The target was cytidine deaminase.

Target sequence: MTRAADVDWTLLRATARNAMERAYVPYSTFPVGAAAFTDDGRIVSGCNVENASYGLTLCAECSLVSDLVMGGGGRLVAFVCVDGNGDTLMPCGRCRQLLYEHSAEGMLLETVSGFKTIDEVIPDAFGPRQLDAYRASQNVPGES

Starting minibinder sequence: GLSEKALIKMKNALTEIAKKNGDDKVSIKDIDEAYEKFEKDYNKLDVKSMFSVIRNFARARHAEKVDIAAIEKMFDDYIAELNR

Predicted starting complex, target first:
Amino acid sequence: MTRAADVDWTLLRATARNAMERAYVPYSTFPVGAAAFTDDGRIVSGCNVENASYGLTLCAECSLVSDLVMGGGGRLVAFVCVDGNGDTLMPCGRCRQLLYEHSAEGMLLETVSGFKTIDEVIPDAFGPRQLDAYRASQNVPGES
Amino acid sequence: GLSEKALIKMKNALTEIAKKNGDDKVSIKDIDEAYEKFEKDYNKLDVKSMFSVIRNFARARHAEKVDIAAIEKMFDDYIAELNR
Repeated sequence: MTRAADVDWTLLRATARNAMERAYVPYSTFPVGAAAFTDDGRIVSGCNVENASYGLTLCAECSLVSDLVMGGGGRLVAFVCVDGNGDTLMPCGRCRQLLYEHSAEGMLLETVSGFKTIDEVIPDAFGPRQLDAYRASQNVPGES
Repeated sequence: GLSEKALIKMKNALTEIAKKNGDDKVSIKDIDEAYEKFEKDYNKLDVKSMFSVIRNFARARHAEKVDIAAIEKMFDDYIAELNR
């Protein structure tokens, strides 16, 4: 389990700011950048990418998760995202679900009010663990 | 985390490589060779994390090399964040 004191939050914030500067935000002019550590010591990042069709806009967490998977997978252990002023933001509800899917147990997020775990940010979440519990309750054999 | 002194050393090493290359760019091979040198002198996870960021600049769709200016900016942004 990752402890907040063991995480290079300075590198994460700097990386998130760097990613934010690359954002494509012609409609809102509200850039967001995100960065995270993986459980195998990599750092992944993303920025938001808007579309004139609002339903197609990609939050910074989307490209961050894509970066994670393209880099060989793993789990997220620490996360921060920032706006155009470098001020910390909370992920939106959809993006909290994205992060939860790929989170390590005890994944930390830096927030304006301190460090929080992913379970504190999206309590009672639905995800792989909940699906596994349902399958076990039905005595359904795994596919193999 | 990495100290300002370590970050300056790493930045200067990569800048010198770009200068030797003559085009103000560094390749993935250059980045990986620098990474191997620095992980011997500093905390391995800290170096890995920093060089993971730098390697991401090389994922540009058609680029095999990274402009040294982008790398220098990332080091400068880290140093600025340390001093914030």

All structures and effects on binding described here are computational predictions, not measurements.

The first round put tyrosine in place of the binder's Leu82 and phenylalanine in place of Arg84, and predicted binding was much weaker. Leu82 had rested against target Thr10, while Arg84 lay near the similarly charged target Arg17. The variant could not be placed reliably, so neither aromatic ring could be singled out. The starting design remained the parent sequence.

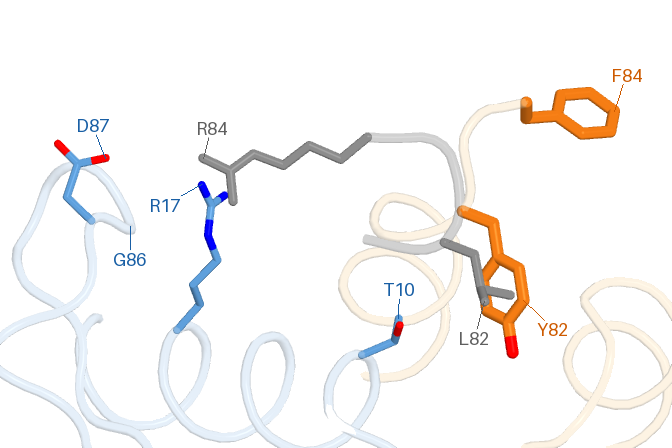
Phenylalanine for Arg84 and tyrosine for Leu82, overlaid on the earlier pose near target Thr10 and Arg17, with old side chains gray, new ones orange and target residues blue. In every panel, a dashed line is a polar contact in that particular model; the discussion ignores those that don't recur across predictions.

With isoleucine in place of Leu45 and aspartate in place of both Arg59 and Glu64, the binder was predicted to bind worse, and its position was uncertain. Leu45 had only grazed target Gly41, and Glu64 had no lasting contact. Arg59 had formed a salt bridge with target Asp67, so reversing its charge may have been costly in this parent sequence.

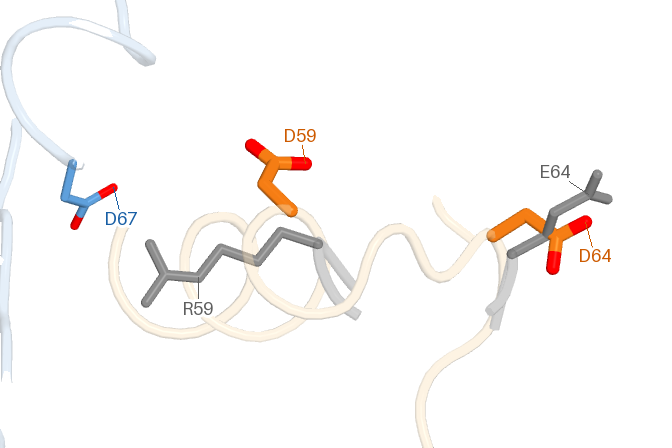
Aspartate for Arg59 and Glu64, overlaid on the earlier pose with target Asp67.

Round three introduced alanine in place of Glu39, glutamine in place of Ser49 and aspartate in place of Glu64. Predicted binding was stronger, and this became the parent sequence. Gln49 kept the serine's contact with target Phe37 but not its hydrogen bond to the target's Gly41 backbone. The binder's Met50 and Val53 now met target Leu11, and its Asn56 met target Ile43, although its Ser52 and Met74 lost contacts. Better burial of those greasy target residues may have helped. Only position 49 of the three touched the target, but no mutation was tested alone.

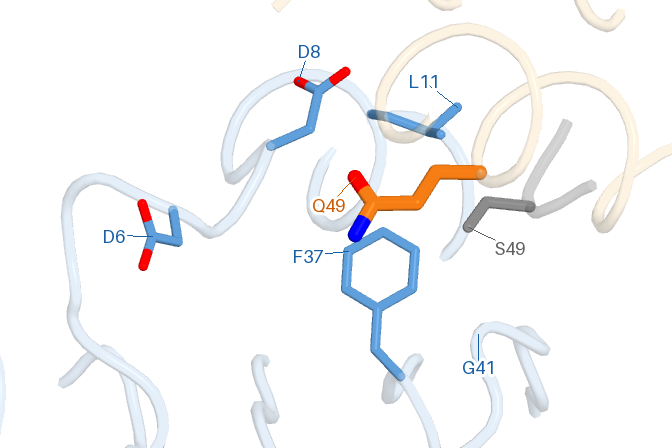
Glutamine for Ser49, with target Asp6, Asp8, Leu11, Phe37 and Gly41.

Isoleucine in place of Tyr78 gave weaker predicted binding. The tyrosine had hydrogen-bonded to target Asp8 and lain against that residue, Thr10 and Leu11. Isoleucine kept target Leu11 and reached Ala14, but it is shorter and has no hydroxyl, and the other contacts vanished, as did the bond from the binder's Asp77 to target Asn18. The site seemed to suit a ring with a polar tip.

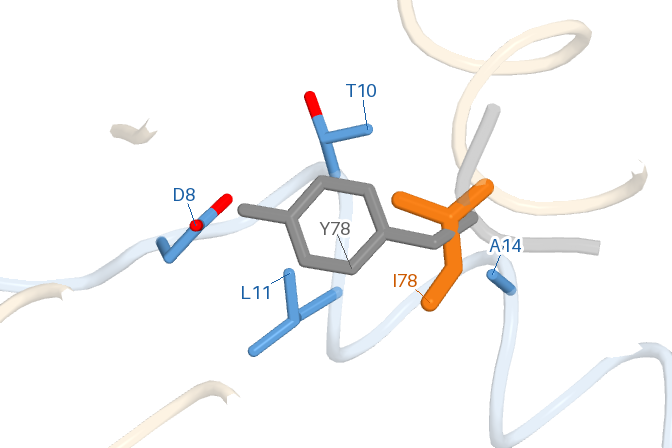
Isoleucine for Tyr78, with target Asp8, Thr10, Leu11 and Ala14.

Next came arginine in place of Glu81 and glutamine in place of Arg84, a pair predicted to bind far worse. Glu81 had formed a salt bridge with target Arg13. In this parent sequence, Arg84 formed one with target Asp87 and also bonded to the backbone of target Asn85. No dependable complex emerged, plausibly because both charge pairs were removed and a positive charge now faced target Arg13.

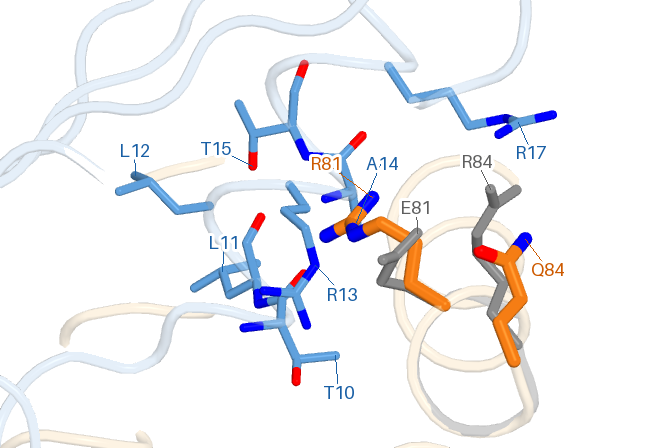
Arginine for Glu81 and glutamine for Arg84, overlaid on the earlier pose near target Arg13 and Arg17.

Round six placed leucine at Gly1, isoleucine at Met50 and aspartate at Ser52. Predicted binding fell sharply, with no clear binding arrangement. Gly1 had brushed target Asp8, Met50 had leaned on target Leu11, and Ser52 had skimmed target Gly41, Arg42 and Ile43. A branched residue may have fitted less well than flexible methionine, or a charge may have been awkward against the target's strand.

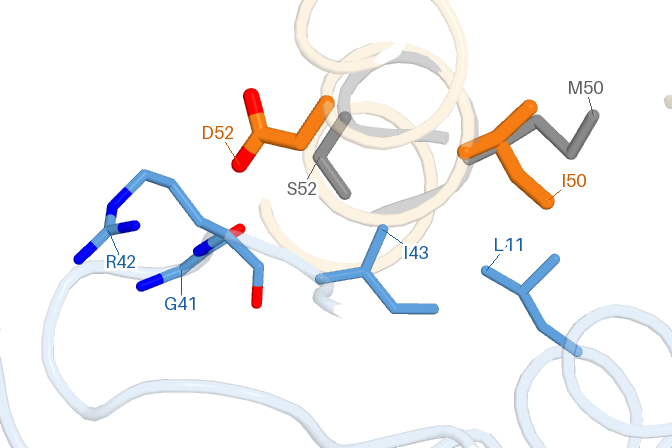
Aspartate for Ser52 and isoleucine for Met50, overlaid on the earlier pose with target Leu11, Gly41, Arg42 and Ile43.

Glycine in place of Lys48, phenylalanine in place of Gln49 and asparagine in place of Lys73 also made predicted binding much weaker and left the docking unresolved. Lys48 had lightly touched target Asp40 and Gly41, and Gln49 had sat against target Phe37. Asparagine could not reproduce Lys73's salt bridge with target Glu21, and glycine tends to destabilize helices, so several causes were possible.

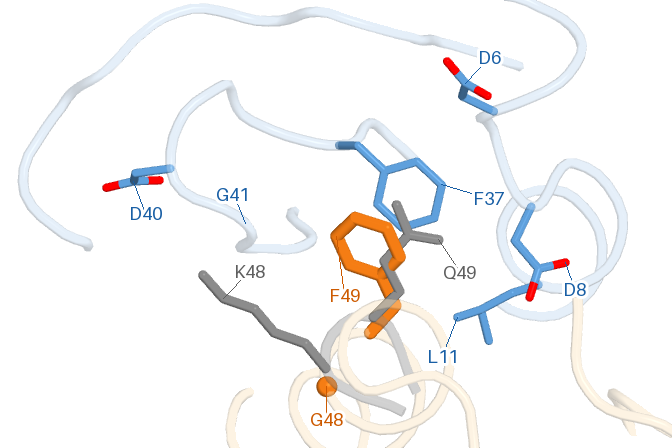
Phenylalanine for Gln49 and glycine for Lys48, with target Asp8, Phe37, Asp40 and Gly41.

In round eight, arginine took the place of Lys73, Tyr78 and Glu81. The variant was predicted to bind much worse and had no trustworthy placement. Position 73 kept a charge suited to target Glu21. The likelier problems were losing the ring over target Leu11 and again setting arginine opposite target Arg13.

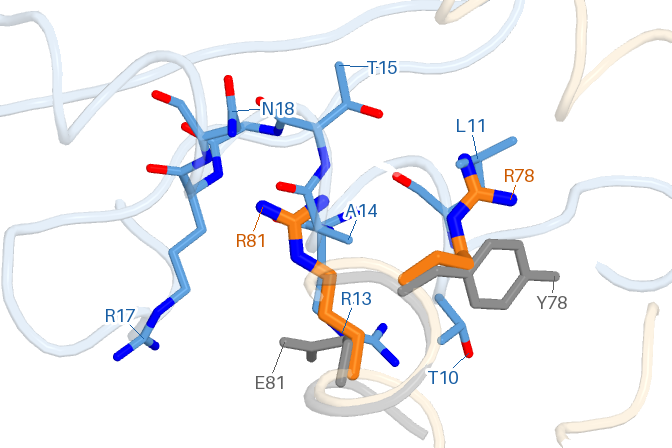
Arginine for Tyr78 and Glu81, overlaid on the earlier pose near target Thr10, Leu11, Arg13 and Ala14.

Lysine in place of Gly1, isoleucine in place of Ser52 and threonine in place of Tyr78 brought a large drop in predicted binding. The complex was too uncertain to inspect. Threonine has a hydroxyl but is probably too short to span target Asp8, Thr10 and Leu11 as tyrosine had. The other mutations added bulk where the binder had only skirted the target.

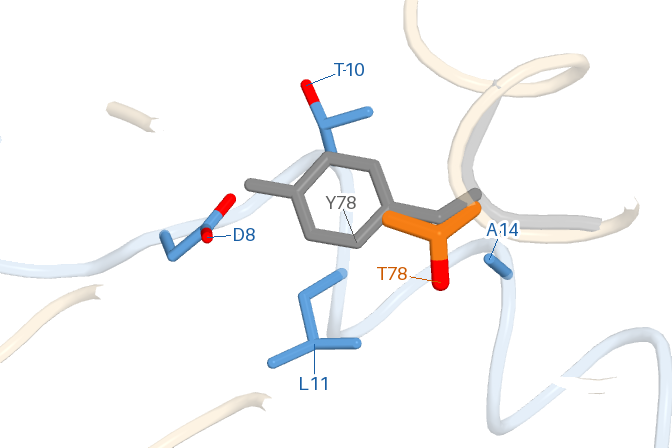
Threonine for Tyr78, overlaid on the earlier pose with target Asp8, Thr10, Leu11 and Ala14.

Round ten combined asparagine in place of both Arg61 and Asp77 with arginine in place of Lys73. Predicted binding was far weaker, and the binder's location was unclear. Arg61 had been near target Arg22, and Asp77 near target Glu21, so neutralizing them might have eased repulsion. Asp77's bond to target Asn18 or Lys73's salt bridge may have been disturbed, but the contacts did not explain so large a loss.

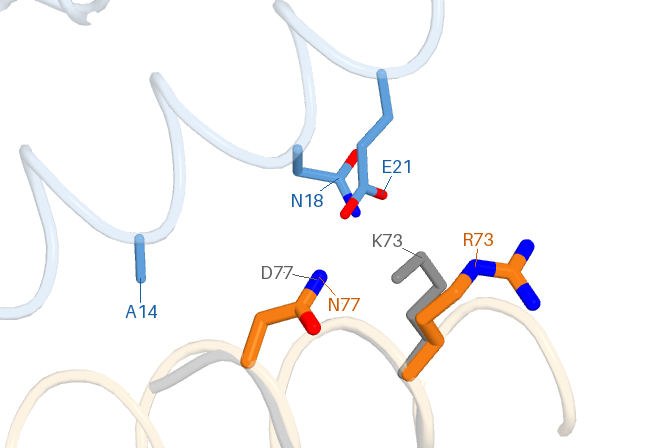
Asparagine for Asp77 and arginine for Lys73, overlaid on the earlier pose with target Ala14, Asn18 and Glu21.

Phenylalanine in place of Lys48, on its own, was predicted to bind far worse. The ring pressed against target Gly41, where lysine had made only glancing contact, while the binder's Met50 lost target Leu11 and its Tyr78 stopped packing against target Asp8. The ring may have nudged the helix away, and a positive charge beside target Asp40 may have been useful.

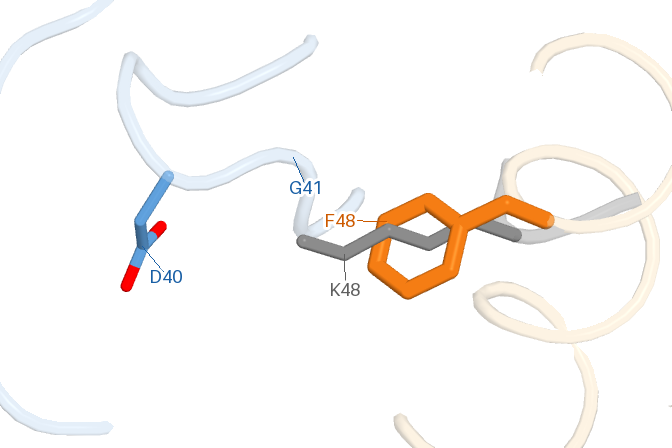
Phenylalanine for Lys48, with target Asp40 and Gly41.

Round twelve tried alanine in place of Gly1, and predicted binding was weaker. The faint contact with target Asp8 disappeared, as did that between the binder's Met50 and target Leu11. Why one methyl group at the chain's start should do this was not evident.

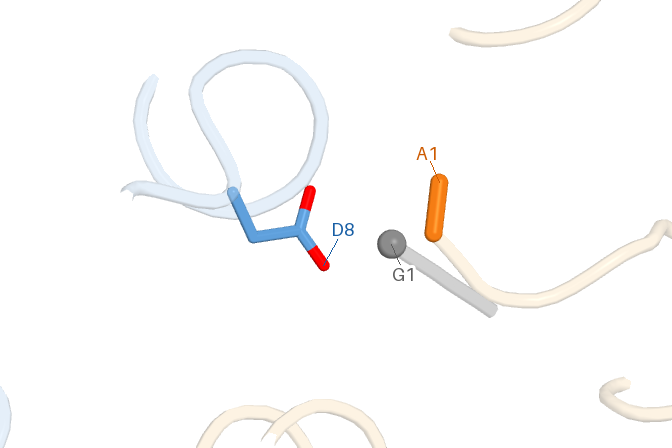
Alanine for Gly1, with target Asp8.

A variant with glutamate in place of Lys73, arginine in place of Leu82 and histidine in place of Arg84 was predicted to bind worse. Positions 73 and 84 lost their hold on the target, including the salt bridges to its Glu21 and Asp87, and Arg82 only grazed target Thr10. The binder shifted, gaining contacts with target Gly41, Ile43 and Ser45 that apparently did not compensate.

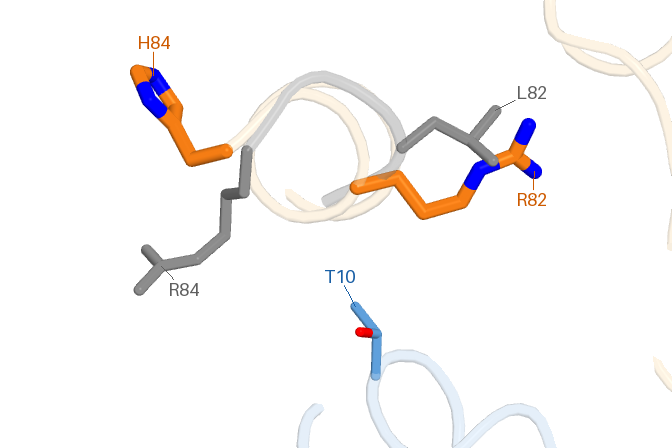
Histidine for Arg84 and arginine for Leu82 with target Thr10, the old binder overlaid on the new pose.

Valine in place of Met50, asparagine in place of Tyr78 and glutamine in place of Glu81 left predicted binding much weaker, without a credible complex. The first two shortened side chains that had covered target Leu11, and the third removed the charge paired with target Arg13. Any of these could have contributed.

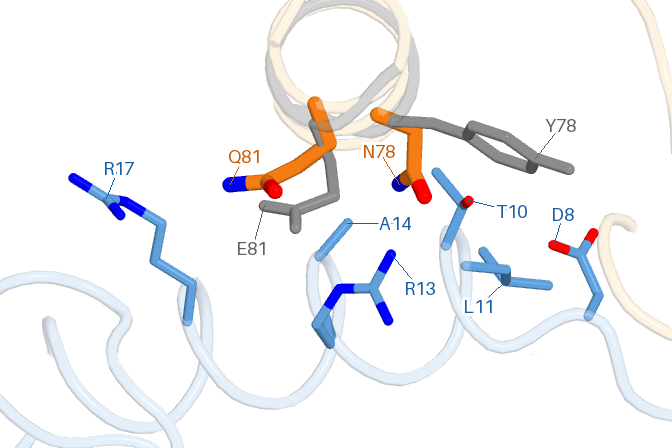
Asparagine for Tyr78 and glutamine for Glu81, overlaid on the earlier pose near target Asp8, Leu11 and Arg13.

With histidine in place of Asn56, the binder was predicted to bind better, and this became the parent sequence. Histidine kept the contact with target Ile43 and added a hydrogen bond to target Ser45, while the binder's Met74 regained target Ala14. A flat ring with polar nitrogens seemed well suited to a greasy patch with a polar edge.

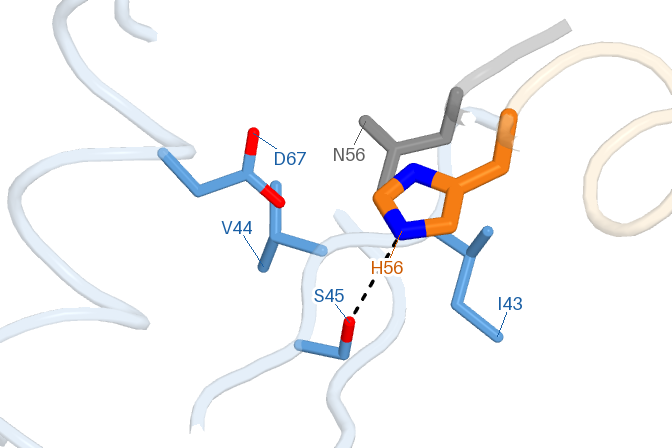
Histidine for Asn56, with target Ile43, Val44, Ser45 and Asp67.

Round sixteen put glutamine in place of Phe57 and aspartate in place of Arg59. Predicted binding was stronger, and both were kept. Phe57 had brushed target Asn18 and Arg22, and Arg59 target Ile43. Neither replacement made a lasting contact, but the binder's His56 switched its hydrogen bond from target Ser45 to Asp67, suggesting an indirect benefit. Unlike in round two, Arg59 no longer had a salt bridge to lose, which may explain why aspartate was now tolerated.

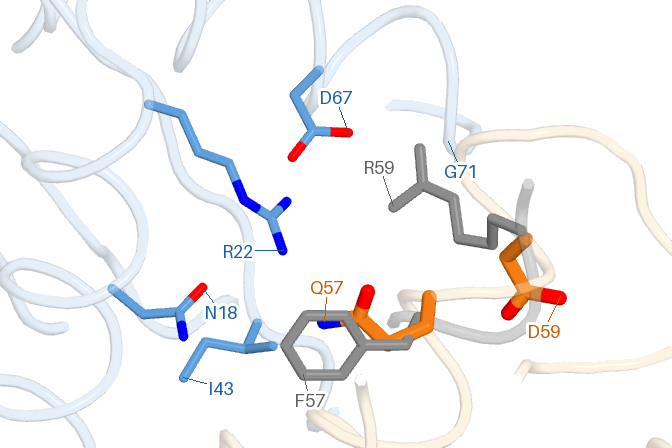
Glutamine for Phe57 and aspartate for Arg59, with target Asn18, Arg22, Ile43 and Asp67.

This was the best design, predicted to bind far better than the start, with a confidently modelled interface. It carried Ala39, Gln49, His56, Gln57, Asp59 and Asp64.

Final sequence: GLSEKALIKMKNALTEIAKKNGDDKVSIKDIDEAYEKFAKDYNKLDVKQMFSVIRHQADARHADKVDIAAIEKMFDDYIAELNR

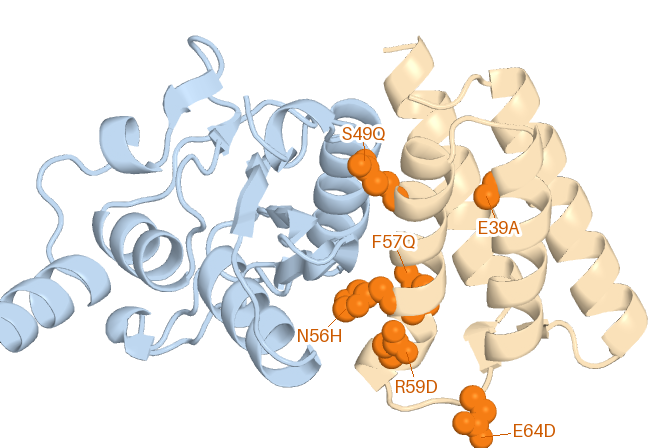
The final complex, with the target pale blue, the binder pale orange and side chains that differ from the start as orange spheres.

The predictions favored a binder that covered target Leu11 and Ile43 with nonpolar side chains, here Met50 and Val53, and surrounded them with polar pairings. Along the binder's third helix, Gln49 lay against target Phe37 and bonded to the backbone of target Asp6 and Asp8, while His56 linked target Ile43 and Asp67. Along the fourth, Tyr78 offered a ring to target Thr10 and Leu11 and a hydroxyl to target Asp8, supported by the nonpolar Met74 and Leu82 and by Asp77's bond to target Asn18.

The favored charges were positive at binder positions 73 and 84, facing target Glu21 and Asp87, and negative at 81, facing target Arg13, although these were only changed in combination. The clearest things to avoid, from single mutations, were an aromatic ring at 48, a shorter aliphatic residue at 78 and even alanine in place of Gly1.